# Designing a minibinder for carbon monoxide dehydrogenase subunit G

How can a small helical protein cover a patch of nonpolar side chains while accommodating the hydroxyl groups and positively charged arginines that accompany it? This is the problem posed by a site on carbon monoxide dehydrogenase subunit G from Rubellimicrobium.

Target sequence: MHLTGEQFIAAPPQRVWEALIDPGLLAPLIPGCRSMSGNPASGYDIVAERSVAGVEVSMTGRIDLSDIRPGEGVRLHASGEAGRFGAARGTARIVLMPEKEGEREGTRLGWDLEAQTEGLLATFPRLVVESVARRVAHGFVERFAAAIEGREARRGWLSRLKGR

Starting binder: MSPAEERREALLDLLREEFARRGADRFDSYEDFAAEYVELAMEIIAEILRDHPDVDELELYAVQGDVYDEYREYYEEKERRANQ

The two are predicted to dock like this:
């Protein structure tokens, strides 16, 4: 399946990039995340657990990066396994473009995702899987943007406090 | 009708009953139904397996898509009528 989207983030591209590669910021945004470790050079390992239909399901994930352009973009290669429910794999292209919204300095984050599923997950109709994946991708990017914008607002508050 | 076809219809009837019991026809839109479908189907299949331990999980997953298609058609027709 193939999905695309865009999101404005009220932060400079450098700060968006720093968040994009930071497992400490990303891990809380992943539902059920138990751990996320790694760096841009080595890639990332993710472990999560979720309750699905009353059964605890352990999930593991792997993300490798290529075509790394700090502050500008990156290509992701991801795979994940969810026990007897199967596996998923995909690639994504992320692009960061400077953009102002009024007087606010910001970043237009664009993403282009291709993915496929295997196992029991692959028994679901394609349109259903696409609908779920779209909601998950948009939801994650929205939480990502909110996390970054929250940090920017906190810095502004602290700066004004110190300046008085 | 072959024994395999009879078994498939029986599994389909079990699924239809559970989707109806859980109000699968009462989502606000097709998009809301589709977004919830995976978890709903997994929950229903788990319940059927608890009540019918002789039923194969893979068989249930193989036939559930027919129920999805029935509800997709239901929501598409409902939306056509709303747009008159």
């Amino acid at each position: 399946m193939h999905l695309t989207g865009e999101q404005f983030i009220a932060a400079p591209p450098q700060r968006v990039w720093e968040a994009l590669i930071d497992p400490g910021l990303l891990a809380p945004l992943i539902p059920g995340c138990r751990s996320m470790s790694g760096n841009p050079a080595s890639g990332y390992d993710i472990v999560a657990e979720r309750s699905v239909a009353g059964v605890e399901v352990s999930m593991t994930g792997r993300i490798d990066l290529s075509d790394i352009r700090p502050g500008e973009g990156v290509r992701l290669h991801a795979s994940g396994e969810a026990g007897r429910f199967g596996a998923a794999r995909g690639t994504a292209r992320i692009v960061l473009m400077p953009e102002k919204e009024g007087e606010r300095e910001g970043t237009r984050l664009g993403w282009d995702l291709e993915a496929q599923t295997e196992g029991l997950l692959a028994t679901f109709p394609r349109l259903v899987v696409e609908s779920v994946a779209r909601r998950v991708a948009h939801g994650f990017v929205e939480r990502f943007a909110a996390a970054i914008e929250g940090r920017e607002a906190r810095r502004g508050w602290l700066s004004r406090l110190k300046g008085r | 009708m072959s024994p395999a076809e009879e078994r498939r219809e029986a599994l389909l009837d079990l699924l239809r009953e559970e989707f109806a019991r859980r109000g699968a026809d009462r989502f606000d839109s097709y998009e809301d139904f589709a977004a919830e479908y995976v978890e709903l189907a997994m929950e229903i299949i788990a319940e059927i397996l608890r009540d019918h331990p002789d039923v194969d999980e893979l068989e249930l997953y193989a036939v559930q898509g027919d129920v999805y298609d029935e509800y997709r058609e239901y929501y598409e027709e409902k939306e056509r009528r709303a747009n008159q």

At the outset, binder helix 2 sets Tyr37 and Val38 against target Phe124, and Met42 against target Val52 and Phe85. On binder helix 3, Glu57 pairs with target Arg84, while Tyr61, Gln64 and Tyr68 follow the target from Leu120 to Val128.

Each mutant is made from, and compared with, the baseline, meaning the best design so far. All structures and binding effects here are computed, and only experiments could confirm them.

## 1. Met42→Lys

Is Met42→Lys predicted to be favourable or unfavourable for binding?

Unfavourable. The binder's methionine rests against target Val52 and Phe85, nonpolar neighbours that probably cannot compensate for stripping water from a charged lysine. The mutant cannot be placed reliably on the target, so its contacts are unknown. The starting design remains the baseline.

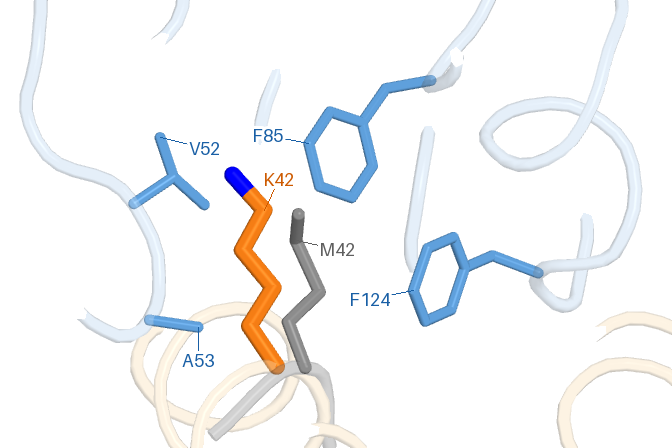
Met42→Lys is overlaid on the earlier pose near target Val52, Ala53, Phe85 and Phe124, with the old side chain gray, the new one orange and target residues blue. These views use one predicted model apiece and draw its polar contacts as dashes; the description keeps to bonds found in a majority of the models.

## 2. Tyr30→Leu

Does Tyr30→Leu leave binding intact?

Yes, and predicted binding improves. The tyrosine, on binder helix 2, only grazes target Leu127, and leucine makes no lasting contact with the target, so the contacts do not explain the gain. Leu30 joins the baseline.

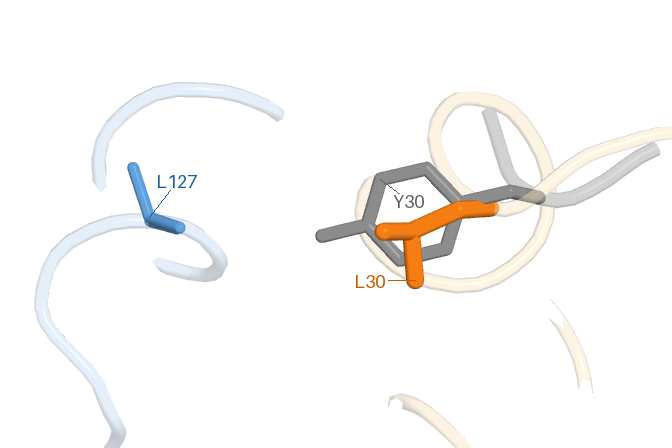
Tyr30→Leu is shown beside target Leu127.

## 3. Tyr37→Glu and Leu58→Pro

Does the mutant with Tyr37→Glu and Leu58→Pro bind more tightly than the baseline?

No; predicted binding is far weaker, and no dependable pose emerges. In the baseline, Tyr37 covers target Phe124 and Val128, while Leu58 brushes target Leu120. Glutamate would bring charge to a nonpolar surface, and proline could distort helix 3. Either might be responsible, and neither is kept.

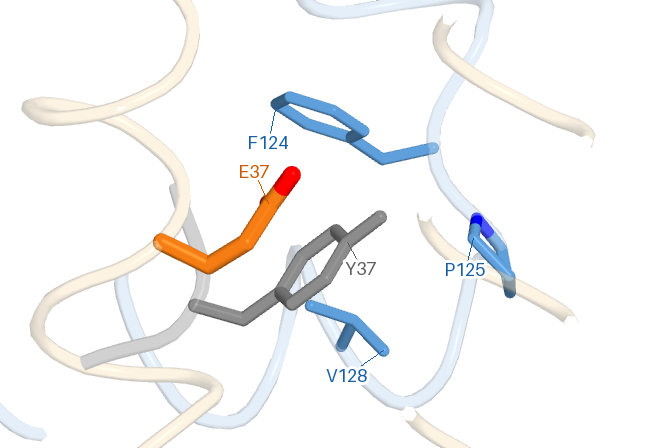
Tyr37→Glu is shown with target Phe124, Pro125 and Val128.

## 4. Tyr68→Phe

Is Tyr68→Phe favourable or unfavourable for binding?

Strongly favourable, by prediction. Tyrosine on binder helix 3 meets target Pro125 and Val128; phenylalanine keeps both and adds Leu127. Losing the hydroxyl plausibly lets the ring settle better among these nonpolar groups. Binder helix 2 also gains contacts: Leu30 reaches target Leu127, Glu31 hydrogen-bonds to target Ser131, and Ala35 lies against that serine. Phe68 is carried forward.

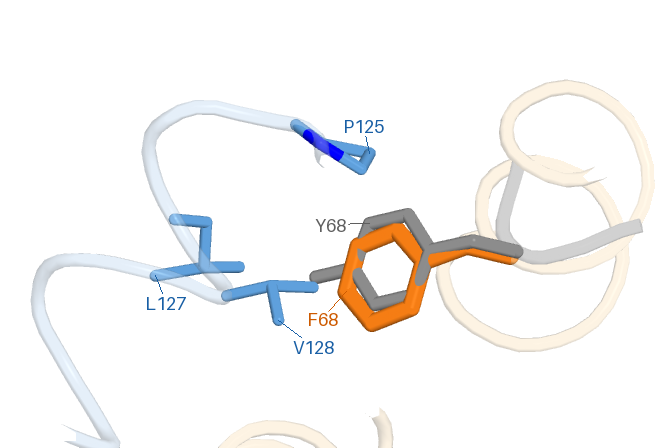
Tyr68→Phe is shown with target Pro125, Leu127 and Val128.

## 5. Glu31→Met

Does binding survive Glu31→Met unharmed?

No, the replacement impairs computed binding. Glutamate on binder helix 2 hydrogen-bonds to target Ser131 and forms a salt bridge with Arg134. Methionine trades these for contact with target Leu127, and binder Asp32 also loses its salt bridge to target Arg135. The nonpolar contact apparently cannot repay the polar losses, so Glu31 stays.

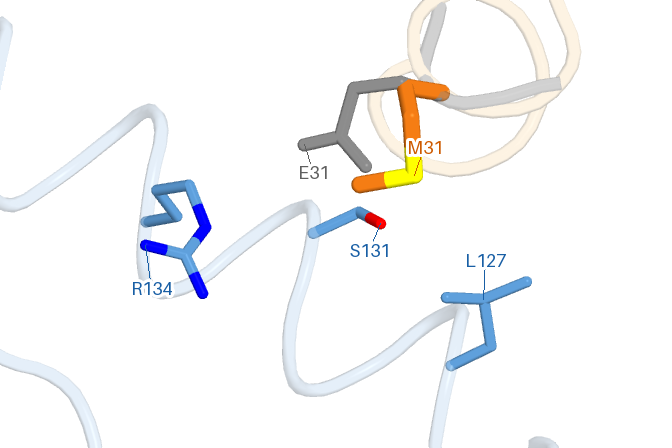
Glu31→Met is shown with target Leu127, Ser131 and Arg134.

## 6. Tyr61→Asp

Does the Tyr61→Asp mutant hold the target more tightly than the baseline does?

No; modelled binding is much weaker. The tyrosine on binder helix 3 spans target Leu120, Thr123 and Phe124, whereas the short, charged aspartate holds none of them. Binder Ala41 and Gln64 also lose their hold on this region, although Ala34 gains contact with target Leu127 and Val128. The ring seems to support its neighbours' fit, and it is retained.

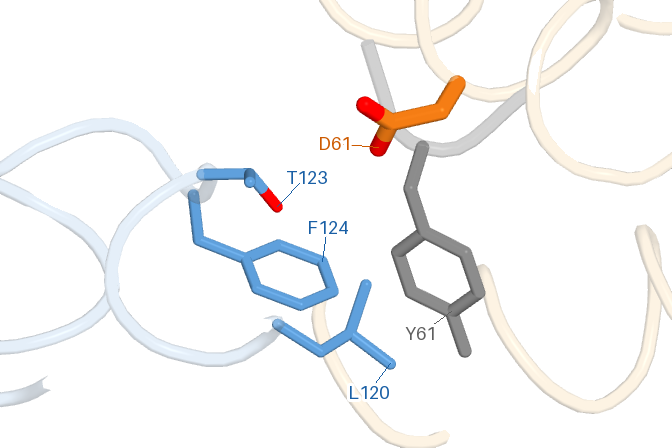
Tyr61→Asp is shown with target Leu120, Thr123 and Phe124.

## 7. Gln64→Glu

Does Gln64→Glu count for or against binding?

Heavily against, in the prediction. Both side chains reach target Phe124 from binder helix 3, but only glutamine hydrogen-bonds to the backbone of target Thr123. Its amide can donate a hydrogen bond and a carboxylate cannot, which probably explains the loss. Binder Ala41 also parts from target Phe124, and binder Tyr61 from target Thr123. Gln64 stays.

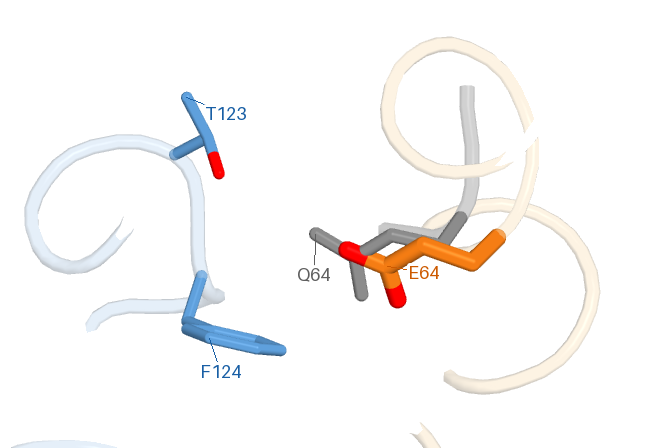
Gln64→Glu is shown with target Thr123 and Phe124.

## 8. Ala41→Lys

Is binding preserved after Ala41→Lys?

No, predicted binding is severely impaired. Alanine's methyl group on binder helix 2 fits against target Phe124, while lysine finds no stable partner. Target Thr123 loses both its contact with binder Tyr61 and its backbone hydrogen bond with binder Gln64. A long, charged side chain likely disrupts this close fit, and the baseline keeps alanine.

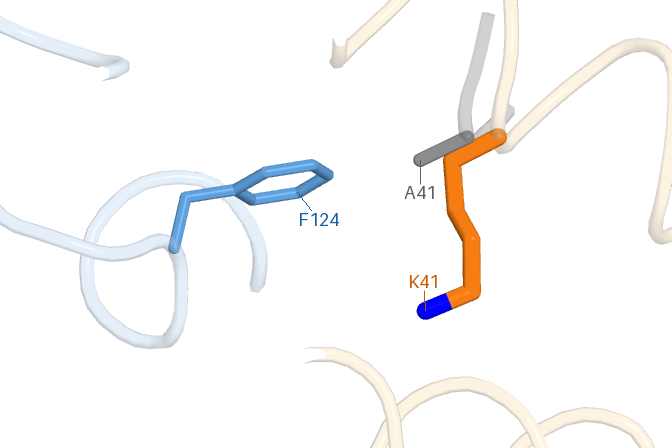
Ala41→Lys is shown beside target Phe124.

## 9. Ala35→Glu

Does the Ala35→Glu mutant bind more tightly than the baseline?

No, computed binding is essentially unchanged. Like alanine, glutamate on binder helix 2 touches target Ser131 and Arg135, and it adds a backbone hydrogen bond to Arg135. However, binder Glu31 loses its hydrogen bond to that serine, and binder Asp32 its salt bridge to that arginine. Gains and losses may cancel. Ala35 remains.

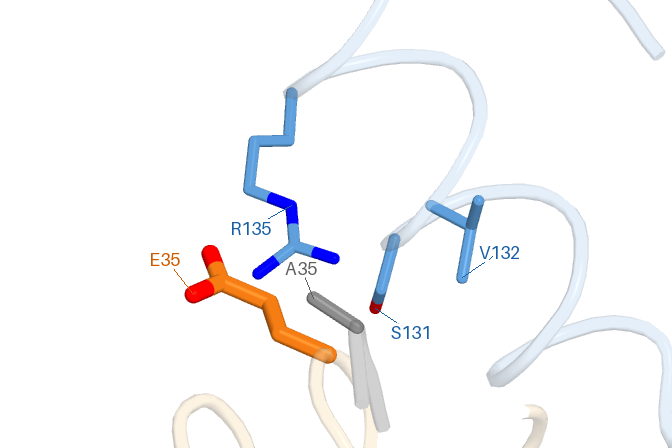
Ala35→Glu is shown with target Ser131, Val132 and Arg135.

## 10. Phe68→Trp

Is Phe68→Trp expected to be favourable or unfavourable for binding?

Unfavourable. Tryptophan still meets target Pro125, Leu127 and Val128, but binder Glu31 loses its bonds to target Ser131 and Arg134, and binder Ala35 leaves that serine. The larger ring may shift the binder enough to loosen helix 2. Phe68 stays.

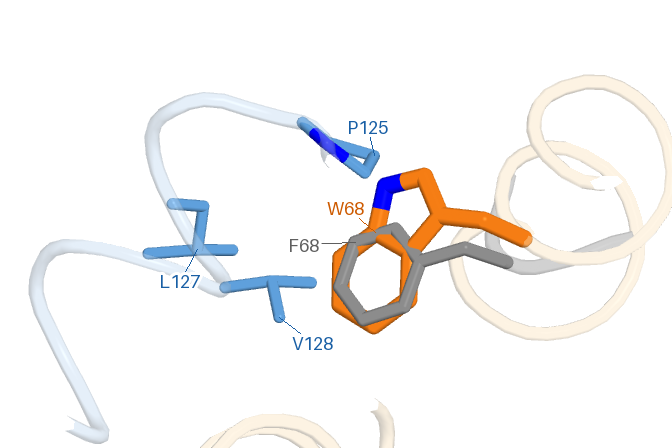
Phe68→Trp is shown with target Pro125, Leu127 and Val128.

## 11. Ala41→Ser

Does Ala41→Ser leave binding intact?

Yes, predicted binding is essentially untouched. Serine only skims target Phe124, and binder Tyr61 loses contact with target Thr123, at no evident cost. Set beside the lysine result, this suggests that position 41 tolerates some polarity if the side chain stays small. With nothing gained, Ala41 remains.

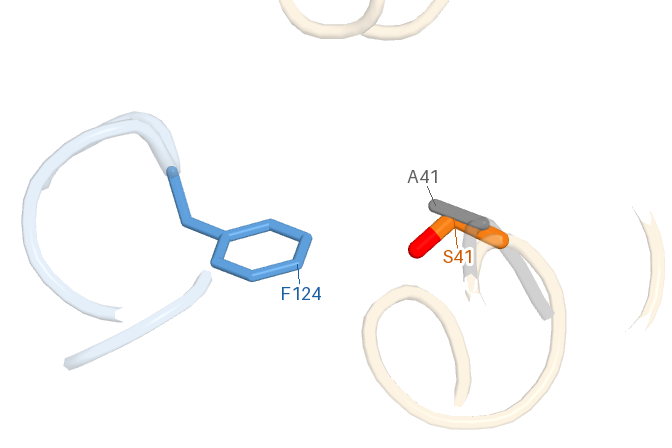
Ala41→Ser is shown beside target Phe124.

## 12. Tyr37→His and Asp56→Ser

Does combining Tyr37→His with Asp56→Ser give tighter binding than the baseline?

Yes, the mutant is predicted to bind more tightly. Histidine preserves a flat ring against target Phe124 and Val128. Position 56, in a binder loop, has no persistent target contact before or after, but neighbouring Glu57 gains contact with target Leu120. Neither replacement can be credited alone, and both enter the baseline.

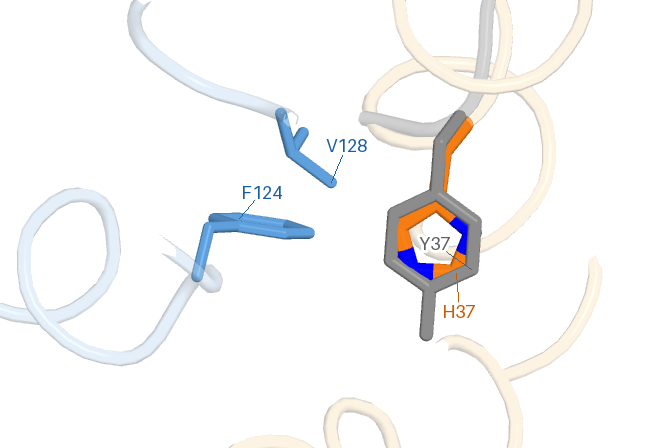
Tyr37→His is shown with target Phe124 and Val128.

## 13. Gln64→His

Is Gln64→His favourable or unfavourable for binding?

Very unfavourable, as modelled. Histidine touches target Thr123 and Phe124 and even hydrogen-bonds to Thr123, but glutamine's bond to the backbone of that residue is gone. Together with the glutamate result, this suggests that the particular backbone bond matters, requiring a donor of suitable reach and direction. Gln64 is retained.

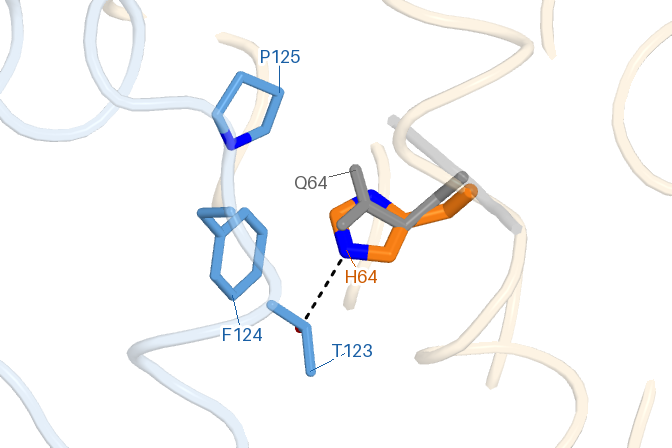
Gln64→His is shown with target Thr123, Phe124 and Pro125.

## 14. Arg7→Pro and Leu30→Phe

Do Arg7→Pro and Leu30→Phe together leave binding intact?

No, they greatly impair predicted binding and leave the pose uncertain. Binder Arg7 has no lasting target contact, but proline could disrupt helix 1. Binder Leu30 lies against target Leu127, where a rigid phenylalanine might fit poorly. These possibilities cannot be separated, and both replacements are dropped.

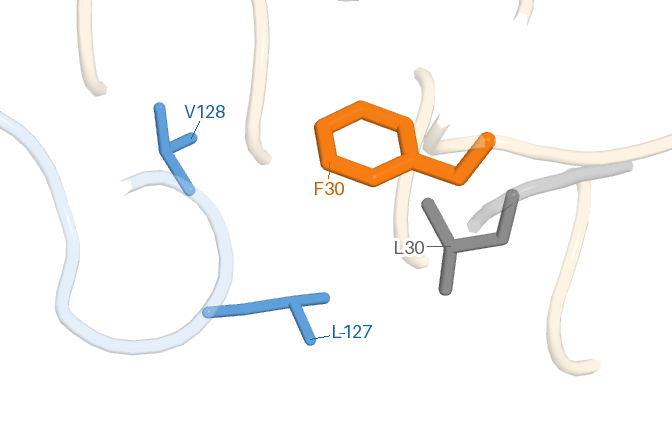
Leu30→Phe is overlaid on the earlier pose near target Leu127 and Val128.

## 15. Gly65→Trp

Does the Gly65→Trp mutant bind more tightly than the baseline?

No; computed binding is weaker. Glycine on binder helix 3 scarcely reaches target Pro125, whereas tryptophan contacts target Phe124, Pro125 and Val128. Yet binder His37 loses that phenylalanine and valine, and binder Ala41 also loses the phenylalanine. The bulky ring appears to displace existing packing, so Gly65 stays.

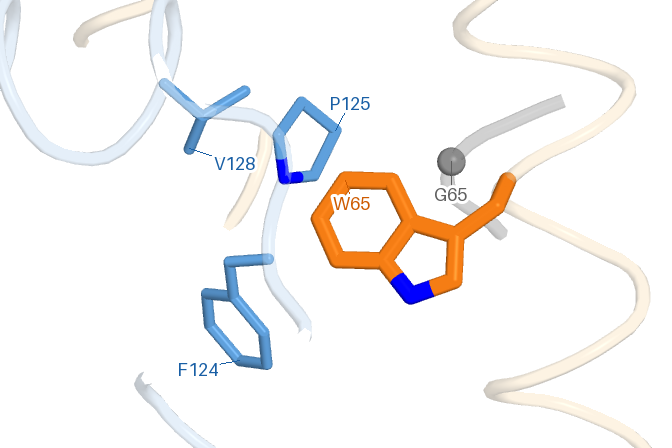
Gly65→Trp is shown with target Phe124, Pro125 and Val128.

## 16. Glu36→Asp

Is Glu36→Asp favourable or unfavourable for binding?

Neither; it looks neutral in the prediction. Both acidic side chains form a salt bridge from binder helix 2 to target Arg135, whose flexibility presumably accommodates the shorter aspartate. The baseline keeps Glu36.

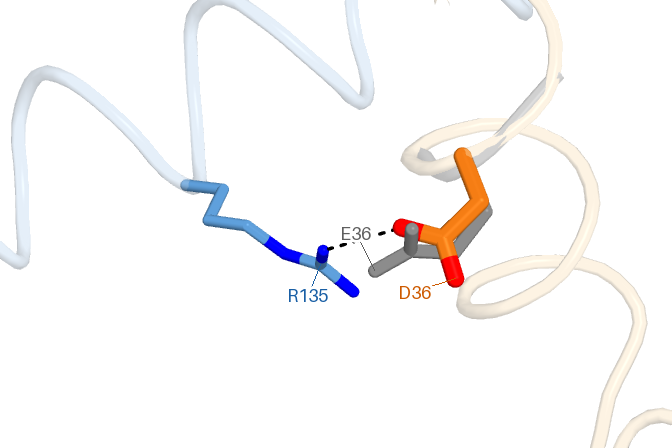
Glu36→Asp is shown beside target Arg135.

## 17. His37→Tyr and Glu57→Pro

Is binding preserved when His37→Tyr accompanies Glu57→Pro?

No, modelled binding falls sharply. Tyrosine meets target Phe124 and Val128 as histidine does, but proline gives up glutamate's salt bridge to target Arg84 and its contact with Leu120. Binder Ala41, Met42 and Tyr61 lose contacts too. Proline in helix 3 is the likelier cause, since earlier baselines accommodate Tyr37, though this mutant does not isolate it. Neither replacement is kept.

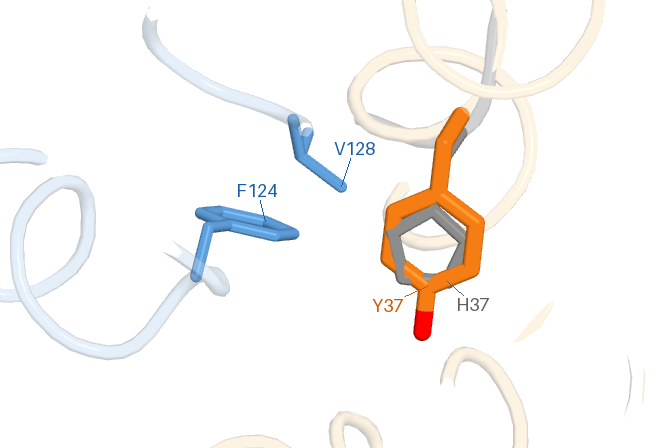
His37→Tyr is shown with target Phe124 and Val128.

## 18. Asp32→His and Tyr61→Arg

Does the mutant with Asp32→His and Tyr61→Arg bind more tightly than the baseline?

No; binding is predicted to be far weaker. On binder helix 2, histidine reduces a salt bridge with target Arg135 to a glancing contact. Arginine abandons tyrosine's contacts with target Leu120, Thr123 and Phe124, and brings positive charge near target Arg84. Lost packing and repulsion probably hurt, but each replacement's share is unknown. The baseline stands.

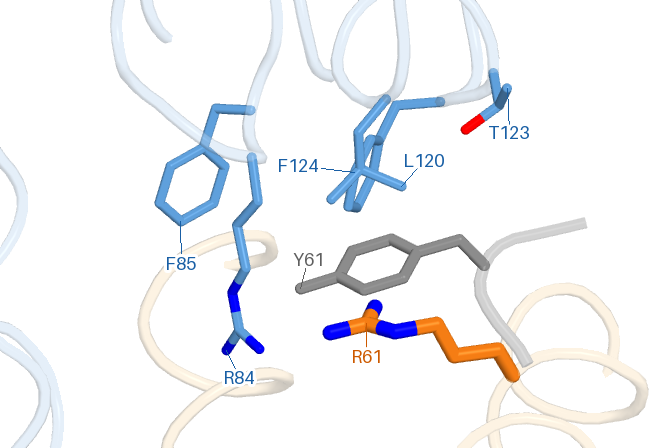
Tyr61→Arg is shown with target Arg84, Phe85, Leu120, Thr123 and Phe124.

## What this target asks of a binder

The best design is mutant 12, which carries Tyr30→Leu, Tyr37→His, Asp56→Ser and Tyr68→Phe and is predicted to bind far better than the start, in a well-defined pose.

Final binder: MSPAEERREALLDLLREEFARRGADRFDSLEDFAAEHVELAMEIIAEILRDHPDVSELELYAVQGDVFDEYREYYEEKERRANQ

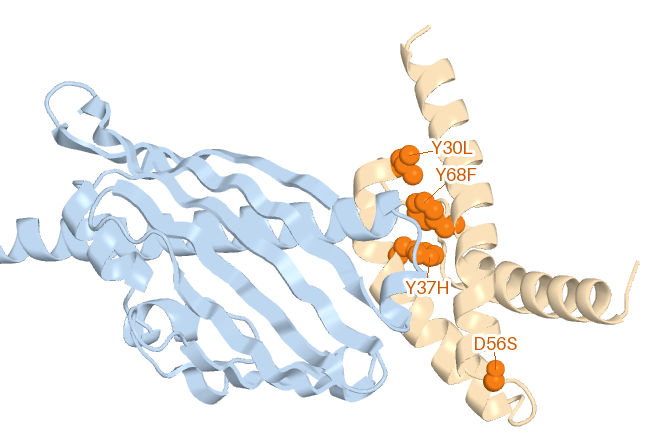
The final complex shows the target in pale blue and the binder in pale orange, with side chains that differ from the start as orange spheres.

The predictions favour a close, largely uncharged fit around target Phe124. On the binder, this means a ring at 37, a small residue at 41, tyrosine at 61, and glutamine at 64 to bond with the backbone of target Thr123. At binder position 68, phenylalanine suits target Pro125, Leu127 and Val128 better than tyrosine or tryptophan does. Binder Leu30 also meets that leucine, while binder Met42 covers target Val52, Val55 and Phe85.

Around this core, the predictions favour acidic partners for the arginines: binder Glu31 for target Arg134, binder Asp32 and either acid at 36 for target Arg135, and binder Glu57 for target Arg84. They disfavour the charged replacements tried at binder positions 41, 42, 61 and 64, and tryptophan's bulk at 65 or 68. Prolines within helices also look best avoided, although each appears here only alongside another replacement.